# Side-chain swaps in a minibinder for a ribosomal L23/L25 protein

The target is a ribosomal protein L23/L25 N-terminal domain-containing protein from Boreoeutheria.

Target sequence: VQKKEDATSPNSDGPPKTLRLRRQPKISSKERPRRNQLGHSAIIKFPLTTESAMKKIEDNNTLVFIVDVKANKHQIKQALKKLYDIDVAKVNTSIRPDGEKEAYVRLAPDYDALDVANKIGII

Starting binder: PIPPGFYIDREVEFEEDGYKVVGYLLRNKNFPEPLIRIRIYDKDGNYLNKVSRKLTFEALYKALEILQQ

This is the structural model for those sequences.
């Protein structure tokens, strides 16, 4: 009567085409690991311009950014190179009490953090 | 330009070393701290892309002080 339509009785055993339908992010697409798909501009949210951040620009050749909490130091370096064409000597990160990630970006000696701040549009 | 989600909350104008400085306080409802921007102009009103390091930081710190009142 409903041989191939067995899907009618339990509905769940009839494997019509429901199989691949779960586009559930089972990480089925291996070409796009989600951890590695952060865009370079999406990684860098905006620079901080607090008094302490300005002191770091002035005294330590260091810019402070709010970055994606999931971003690691290498991703931050690459994003800054792409966005502003600067070489980074060192990145230190810290998680703020509000859960945002701060990145302390020390520039290579050939770069002046103030010039980069001008390029970013702080000044 | 203004980062997405930020808006100008305050704007102030003052003089530093004979230059005109305009400071902007940018806020975002989703971030607890404001951002500061400044623009520095000469006495004739011309925007200056770059000035001395000393003047730049003096203007920045003064803008921070005024805008956070």
């Amino acid at each position: 009567v409903q041989k191939k339509e067995d899907a009618t009785s339990p509905n769940s055993d009839g494997p019509p085409k429901t199989l691949r339908l779960r586009r559930q992010p089972k990480i089925s697409s291996k070409e796009r690991p989600r951890r590695n798909q952060l865009g370079h501009s999406a990684i860098i949210k905006f620079p901080l311009t607090t008094e302490s951040a300005m002191k770091k620009i002035e005294d330590n050749n260091t810019l402070v950014f709010i970055v994606d909490v999931k971003a690691n130091k290498h991703q931050i370096k690459q994003a800054l190179k792409k966005l502003y064409d600067i070489d980074v000597a060192k990145v230190n990160t810290s998680i703020r009490p509000d859960g945002e990630k701060e990145a302390y970006v020390r520039l290579a000696p050939d770069y002046d953090a103030l010039d980069v701040a001008n390029k970013i549009g702080i000044i | 330009p203004i980062p997405p989600g930020f808006y100008i909350d305050r704007e102030v104008e003052f003089e530093e070393d004979g230059y005109k400085v305009v400071g902007y306080l940018l806020r975002n409802k989703n971030f607890p701290e404001p951002l500061i921007r400044i623009r520095i102009y000469d006495k004739d009103g011309n925007y200056l892309n770059k000035v001395s390091r000393k003047l730049t930081f003096e203007a920045l710190y003064k803008a921070l002080e005024i805008l956070q009142q």

All structures and binding outcomes here are computed predictions, not measurements.

## Y61I

The starting binder is our first working design. Its helix residue Y61, here swapped for isoleucine, rests against the target's M54 and hydrogen-bonds to the target's E58.

Computed binding drops sharply. I61 makes no lasting contact with the target, probably because it has neither tyrosine's reach nor a group that can hydrogen-bond.

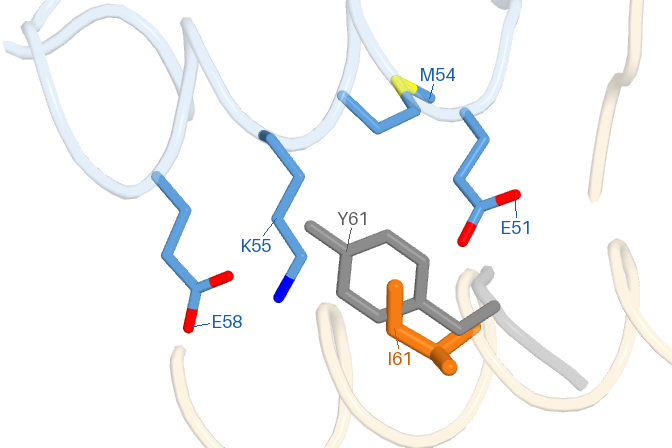
Y61I near target E51, M54, K55 and E58, with the old side chain gray, the new one orange and target residues blue. Here and below, any dashes link polar atoms that lie close in one sampled model; some don't hold up in repeat predictions, and the text doesn't count them.

## F6Y

F6, in a binder loop, leans on the target's F46. This swap adds a hydroxyl to its ring.

The mutant is expected to be a much weaker binder. Y6 still meets F46, but binder F31 leaves target L48, and the backbone hydrogen bond between binder I38 and target I122 disappears. Binder E33 also ends up near the like-charged target E102. The hydroxyl may be hard to fit without disturbing the rest of the interface.

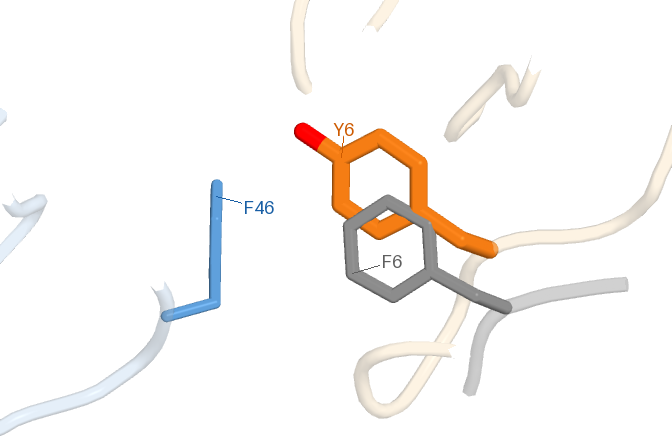
F6Y beside target F46.

## F31M and R53E

Binder loop residue F31 touches target F46, L48, I66, R96 and E100. On the binder's helix, R53 forms a salt bridge with target D112, hydrogen-bonds to the backbone of target E58 and lies against L114.

Together the swaps score far below the working design in predicted binding. The mutant cannot be placed reliably, so its contacts are unknown. Losing a ring and putting a negative charge near D112 could both hurt, but their effects can't be separated.

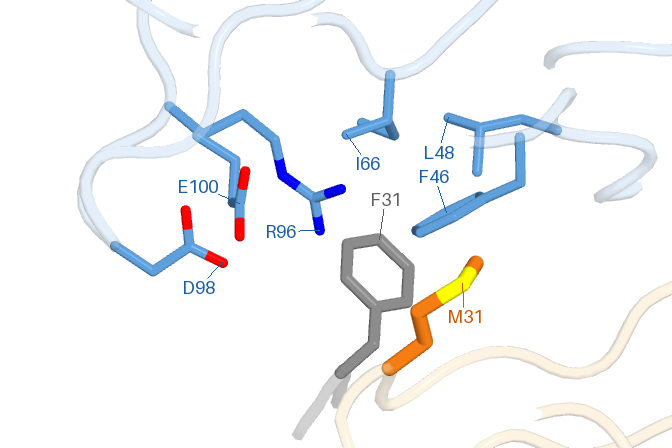
F31M with target F46, L48, I66, R96, D98 and E100.

## F57H

From the binder's helix, F57 presses against target I57, E58 and L114. Histidine offers a smaller, more polar ring.

The swap is computed to be strongly unfavorable. H57 touches and hydrogen-bonds to target E58 but gives up I57 and L114. Nearby, binder R53 loses its bond to E58's backbone and Y61 leaves target M54. A new polar contact apparently can't make up for the lost hydrophobic ones.

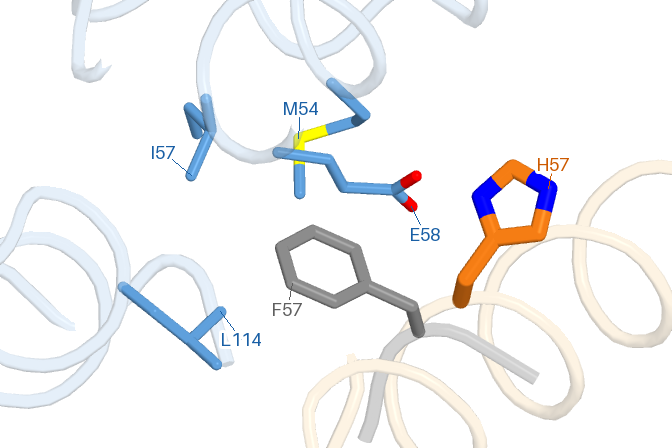
F57H among target M54, I57, E58 and L114.

## L64M

Farther along the binder's helix, L64 only grazes target T49, E51 and M54. Methionine is longer and more flexible.

Computed binding goes down. M64 settles against E51 and M54, yet binder I38 loses its backbone bond to target I122. Closer contact here may come at the price of a poorer fit elsewhere.

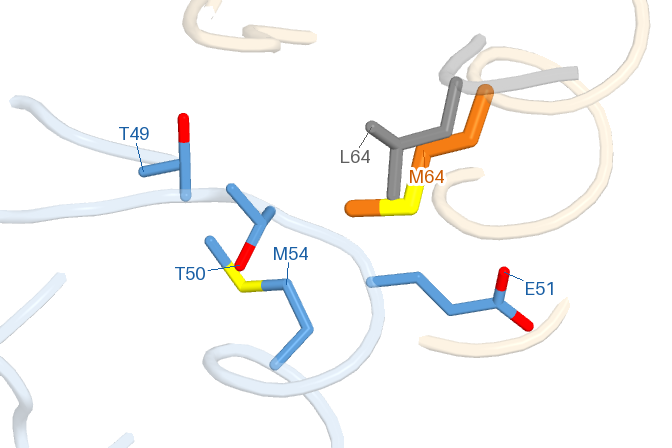
L64M near target T49, T50, E51 and M54.

## F6N

This mutant replaces binder F6, the ring against target F46, with a small, polar asparagine.

Its predicted binding is far weaker. N6 has no stable partner on the target, and the I38 backbone bond goes too. Binder F31 parts from target R96, and binder T56 from target I123. The F6 ring may help seat the binder as a whole.

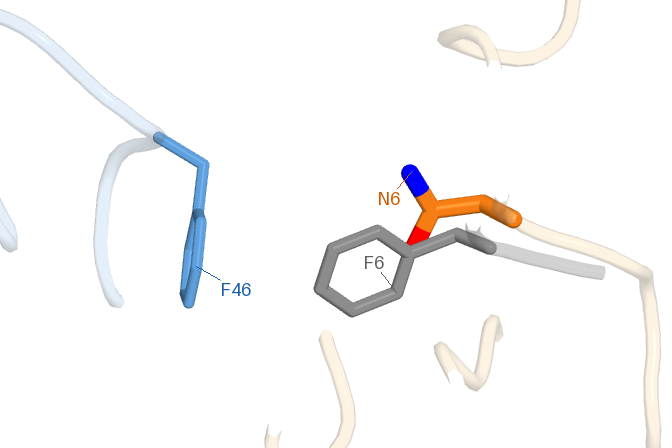
F6N beside target F46.

## N49T and K50Q

These swaps are neighbors in a binder loop. The backbone of N49 hydrogen-bonds to target N118, and K50 forms a salt bridge with target D115.

The pair is computed to be highly unfavorable, and no dependable binding arrangement emerges. Neutral glutamine cannot form a salt bridge, and branched threonine might reshape the loop. Either or both could be responsible.

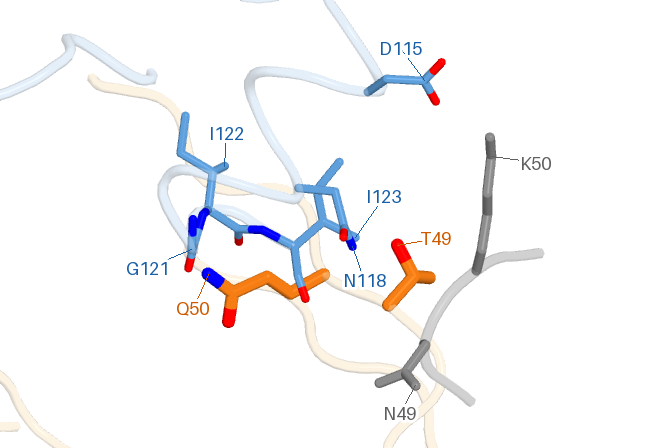
N49T and K50Q laid onto the earlier design's pose, with target D115, N118, G121, I122 and I123.

## L35Y

L35, on the binder's third strand, nestles against target F46 and L48. Tyrosine brings more bulk and a polar tip.

The mutant scores well below the working design, a large predicted loss. Y35 instead touches target P47, T49 and I122 and hydrogen-bonds to the backbone of G121, while binder I36 leans onto T49. Binder F31, however, loses target L48, I66 and R96. In this design, the bigger side chain seems to gain its contacts at F31's expense.

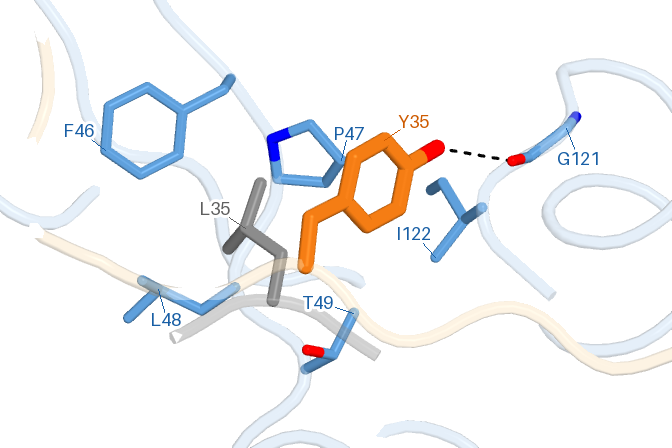
L35Y with target F46, P47, L48, T49, G121 and I122.

## F6M

Here binder F6, the partner of target F46, becomes methionine, which is hydrophobic but has no ring.

Computed binding falls steeply. M6 doesn't hold on to the target, binder F31 loses target L48 and R96, and binder R37 comes away from target I122. With tyrosine and asparagine also faring badly, the position seems to need a plain aromatic ring.

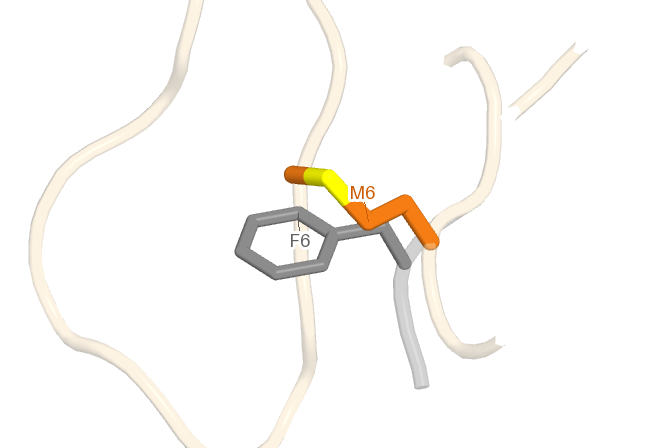
F6M, with the old binder laid onto the new pose and no target residue close enough to draw.

## L64N

Binder L64, which brushes target T49, E51 and M54, now becomes a polar asparagine.

This is expected to be a weaker binder. N64 touches M54 and binder P1 reaches target G121, but the I38 backbone bond is lost, as it is with methionine. Leucine may matter more for positioning the helix than for its own light contacts.

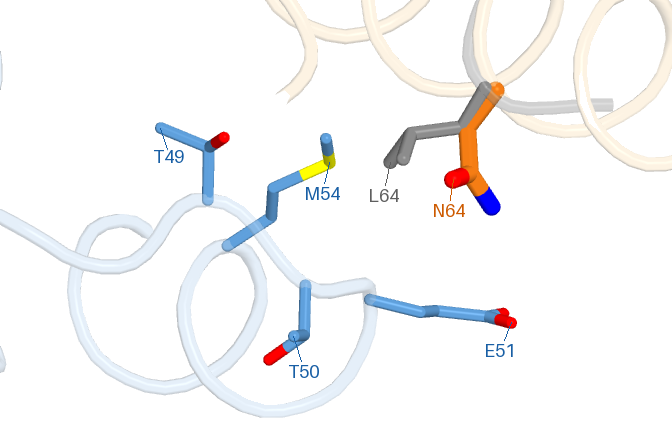
L64N near target T49, T50, E51 and M54.

## N49D

Binder N49 bonds to target N118 through its backbone. Aspartate has nearly the same shape and adds a negative charge.

The swap is computed to be unfavorable. D49 only skims N118, the I38 backbone bond is lost, and binder T56 leaves target I123. The side chain may help set the loop's position, even though the backbone makes the bond.

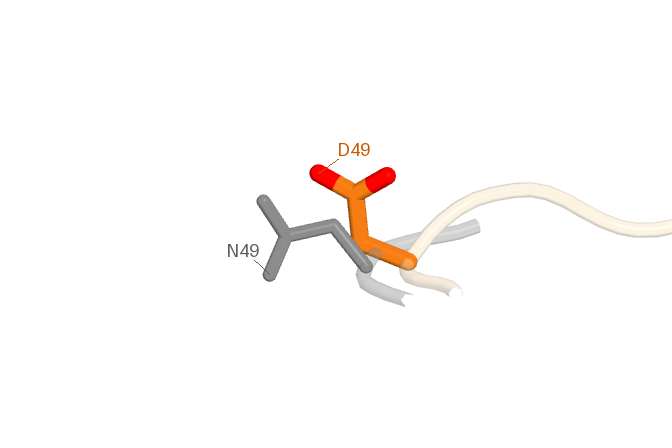
N49D, with no target residue close enough to draw.

## Y19F and F31Y

Y19, on the binder's second strand, has no regular contact with the target. Binder F31 touches target F46, L48, I66, R96 and E100. One ring loses a hydroxyl and the other gains one.

Computed binding goes up, and both swaps enter the working design. F19 still has no regular target contact. Y31 keeps only F46 and E100, and binder R37 leaves target I122, so the contacts don't explain the gain. Tyrosine could suit the charged surroundings of position 31, or F19 could help the binder's own fold, but neither swap is tested alone.

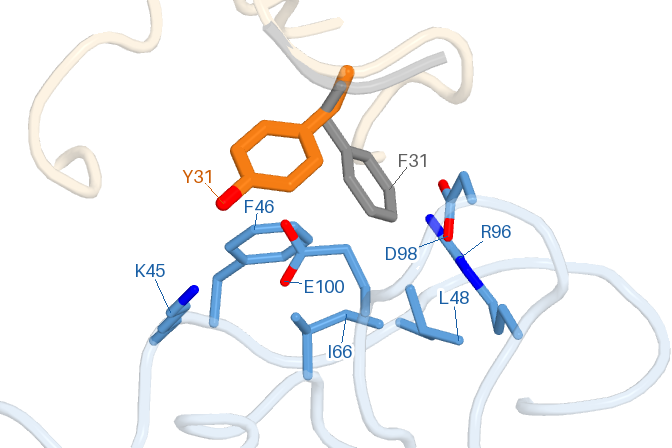
F31Y with target K45, F46, L48, I66, R96, D98 and E100.

## Y47P and Y61R

In the updated working design, binder loop residue Y47 hydrogen-bonds to the backbone of target I123. Binder Y61 lies across target E51, M54 and K55 and hydrogen-bonds to target E58.

This mutant is expected to be a far weaker binder. P47 loses hold of the target, and R61 keeps only a salt bridge with E58. Binder L35 and L64 pick up target L48 and M54, respectively, but binder I38, R39 and T56 lose contacts along target G121 to I123. Proline may share the blame, though the result fits Y61I in suggesting that the ring at 61 matters.

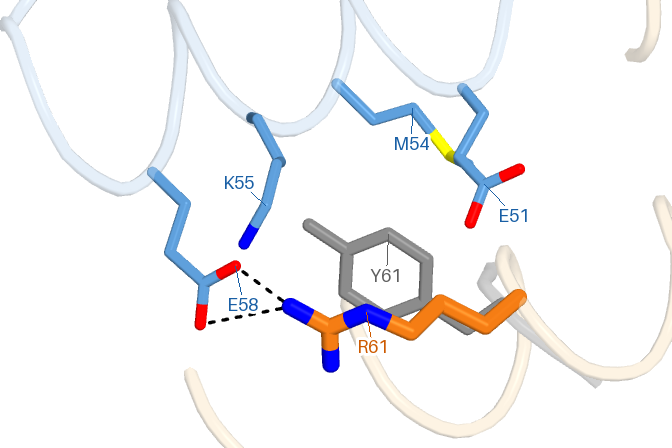
Y61R near target E51, M54, K55 and E58.

## L60I

On the binder's helix, L60 touches target M54 and I123. Isoleucine is the same size but branches closer to the backbone.

Predicted binding goes down. I60 touches the same residues, so the contacts offer no explanation. Isoleucine's shape may simply suit the helix less well.

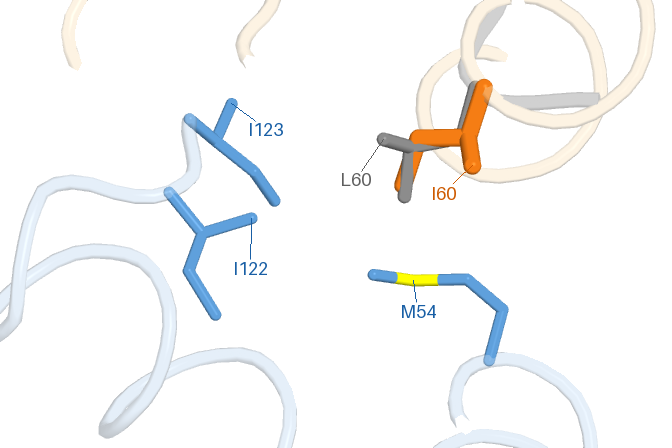
L60I with target M54, I122 and I123.

## E58K

The binder's own E58 sits on its helix without any persistent target contact. Lysine reverses its charge.

The mutant scores below the working design in computed binding. K58 doesn't engage the target either. Binder R37 gains target I123, but I38 loses both I123 and its backbone bond to I122, and binder P3 leaves target F46. The effect looks indirect, perhaps arising from altered charge interactions within the binder.

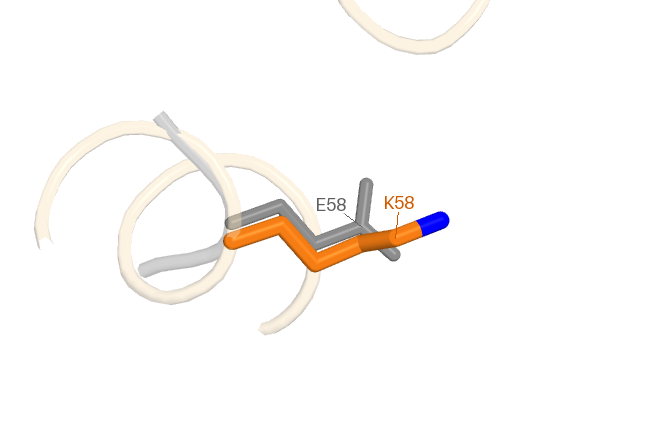
Binder E58K, with no target residue close enough to draw.

## T56S

Binder helix residue T56 sits against target L114 and I123. Serine keeps the hydroxyl and drops the methyl group.

The swap is computed to be favorable and joins the working design. S56 touches only L114, binder P3 leaves target F46, and binder Y47 loses its bond to I123. These losses don't account for the gain. A smaller side chain without threonine's branch might sit more easily in the helix.

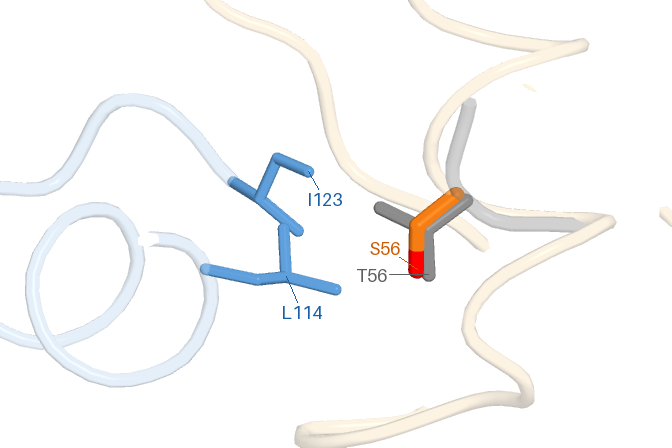
T56S beside target L114 and I123.

## L35Y with F19, Y31 and S56 in place

In the current working design, binder L35 touches target P47 and T49. Once again it becomes tyrosine.

Computed binding is about the same, so leucine stays. Y35 keeps both partners and adds target F46. Binder E33 reaches target L48, the backbone of binder P34 bonds to T49, and binder L64 meets target M54, all with no clear benefit. The earlier penalty may be gone because Y31 already does without the contacts that this swap took from F31.

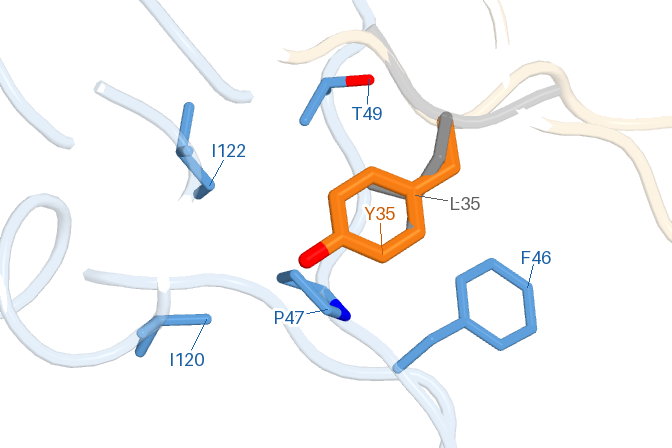
L35Y with target F46, P47, T49, I120 and I122.

## R37Q

R37, on the binder's third strand, touches target G121 and hydrogen-bonds to its backbone. Glutamine is shorter and uncharged.

The mutant is expected to be a stronger binder and becomes the working design. The binder shifts on the target: Q37 lies against G121 and I122 without the hydrogen bond, and binder I40 reaches target I123. The shorter side chain may let the strand settle closer to the target's hydrophobic tail.

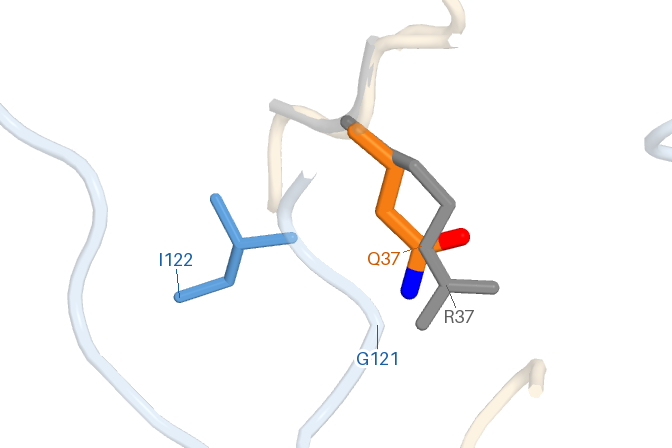
R37Q beside target G121 and I122, with the old binder laid onto the new pose.

## The resulting design

The best design carries Y19F, F31Y, R37Q and T56S. It is expected to be a much stronger binder than the starting one, and its interface is predicted with confidence.

Final binder: PIPPGFYIDREVEFEEDGFKVVGYLLRNKNYPEPLIQIRIYDKDGNYLNKVSRKLSFEALYKALEILQQ

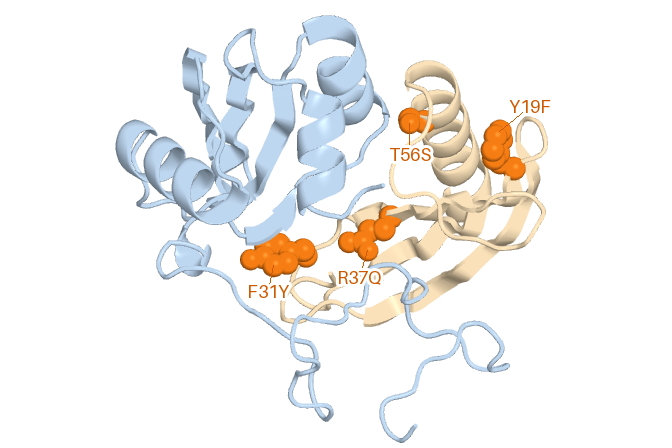
The whole final complex, with the target pale blue, the binder pale orange and side chains that differ from the start as orange spheres.

## What this target wants from a binder

Around target F46, the predictions favor aromatic rings. Binder position 6 does best with phenylalanine, ahead of tyrosine, asparagine and methionine. Binder Y31 touches F46 and E100 and, in the final model, hydrogen-bonds to target K45, though its benefit can't be separated from that of F19. Leucine suffices at 35, where tyrosine is neutral at best.

Along the target's tail, G121 to I123, the models favor a close-lying strand with glutamine at 37 and hydrophobic I38 and I40. The backbone bond from binder I38 to target I122 is worth watching, since it vanishes in many mutants with weaker predicted binding.

Facing target M54, I57, E58 and L114, the predictions favor a helix with a small serine at 56, rings at F57 and Y61, and leucines at 60 and 64. The modelled salt bridges from binder K50 to target D115 and from binder R53 to target D112 look worth keeping, although both residues are only changed alongside others.

The predictions argue against trading hydrophobic rings for polar contacts, putting an acid at binder position 49 or reversing the charge of binder E58. They also give little reason to chase extra contacts: every favorable step here gives up some contact that the previous design had.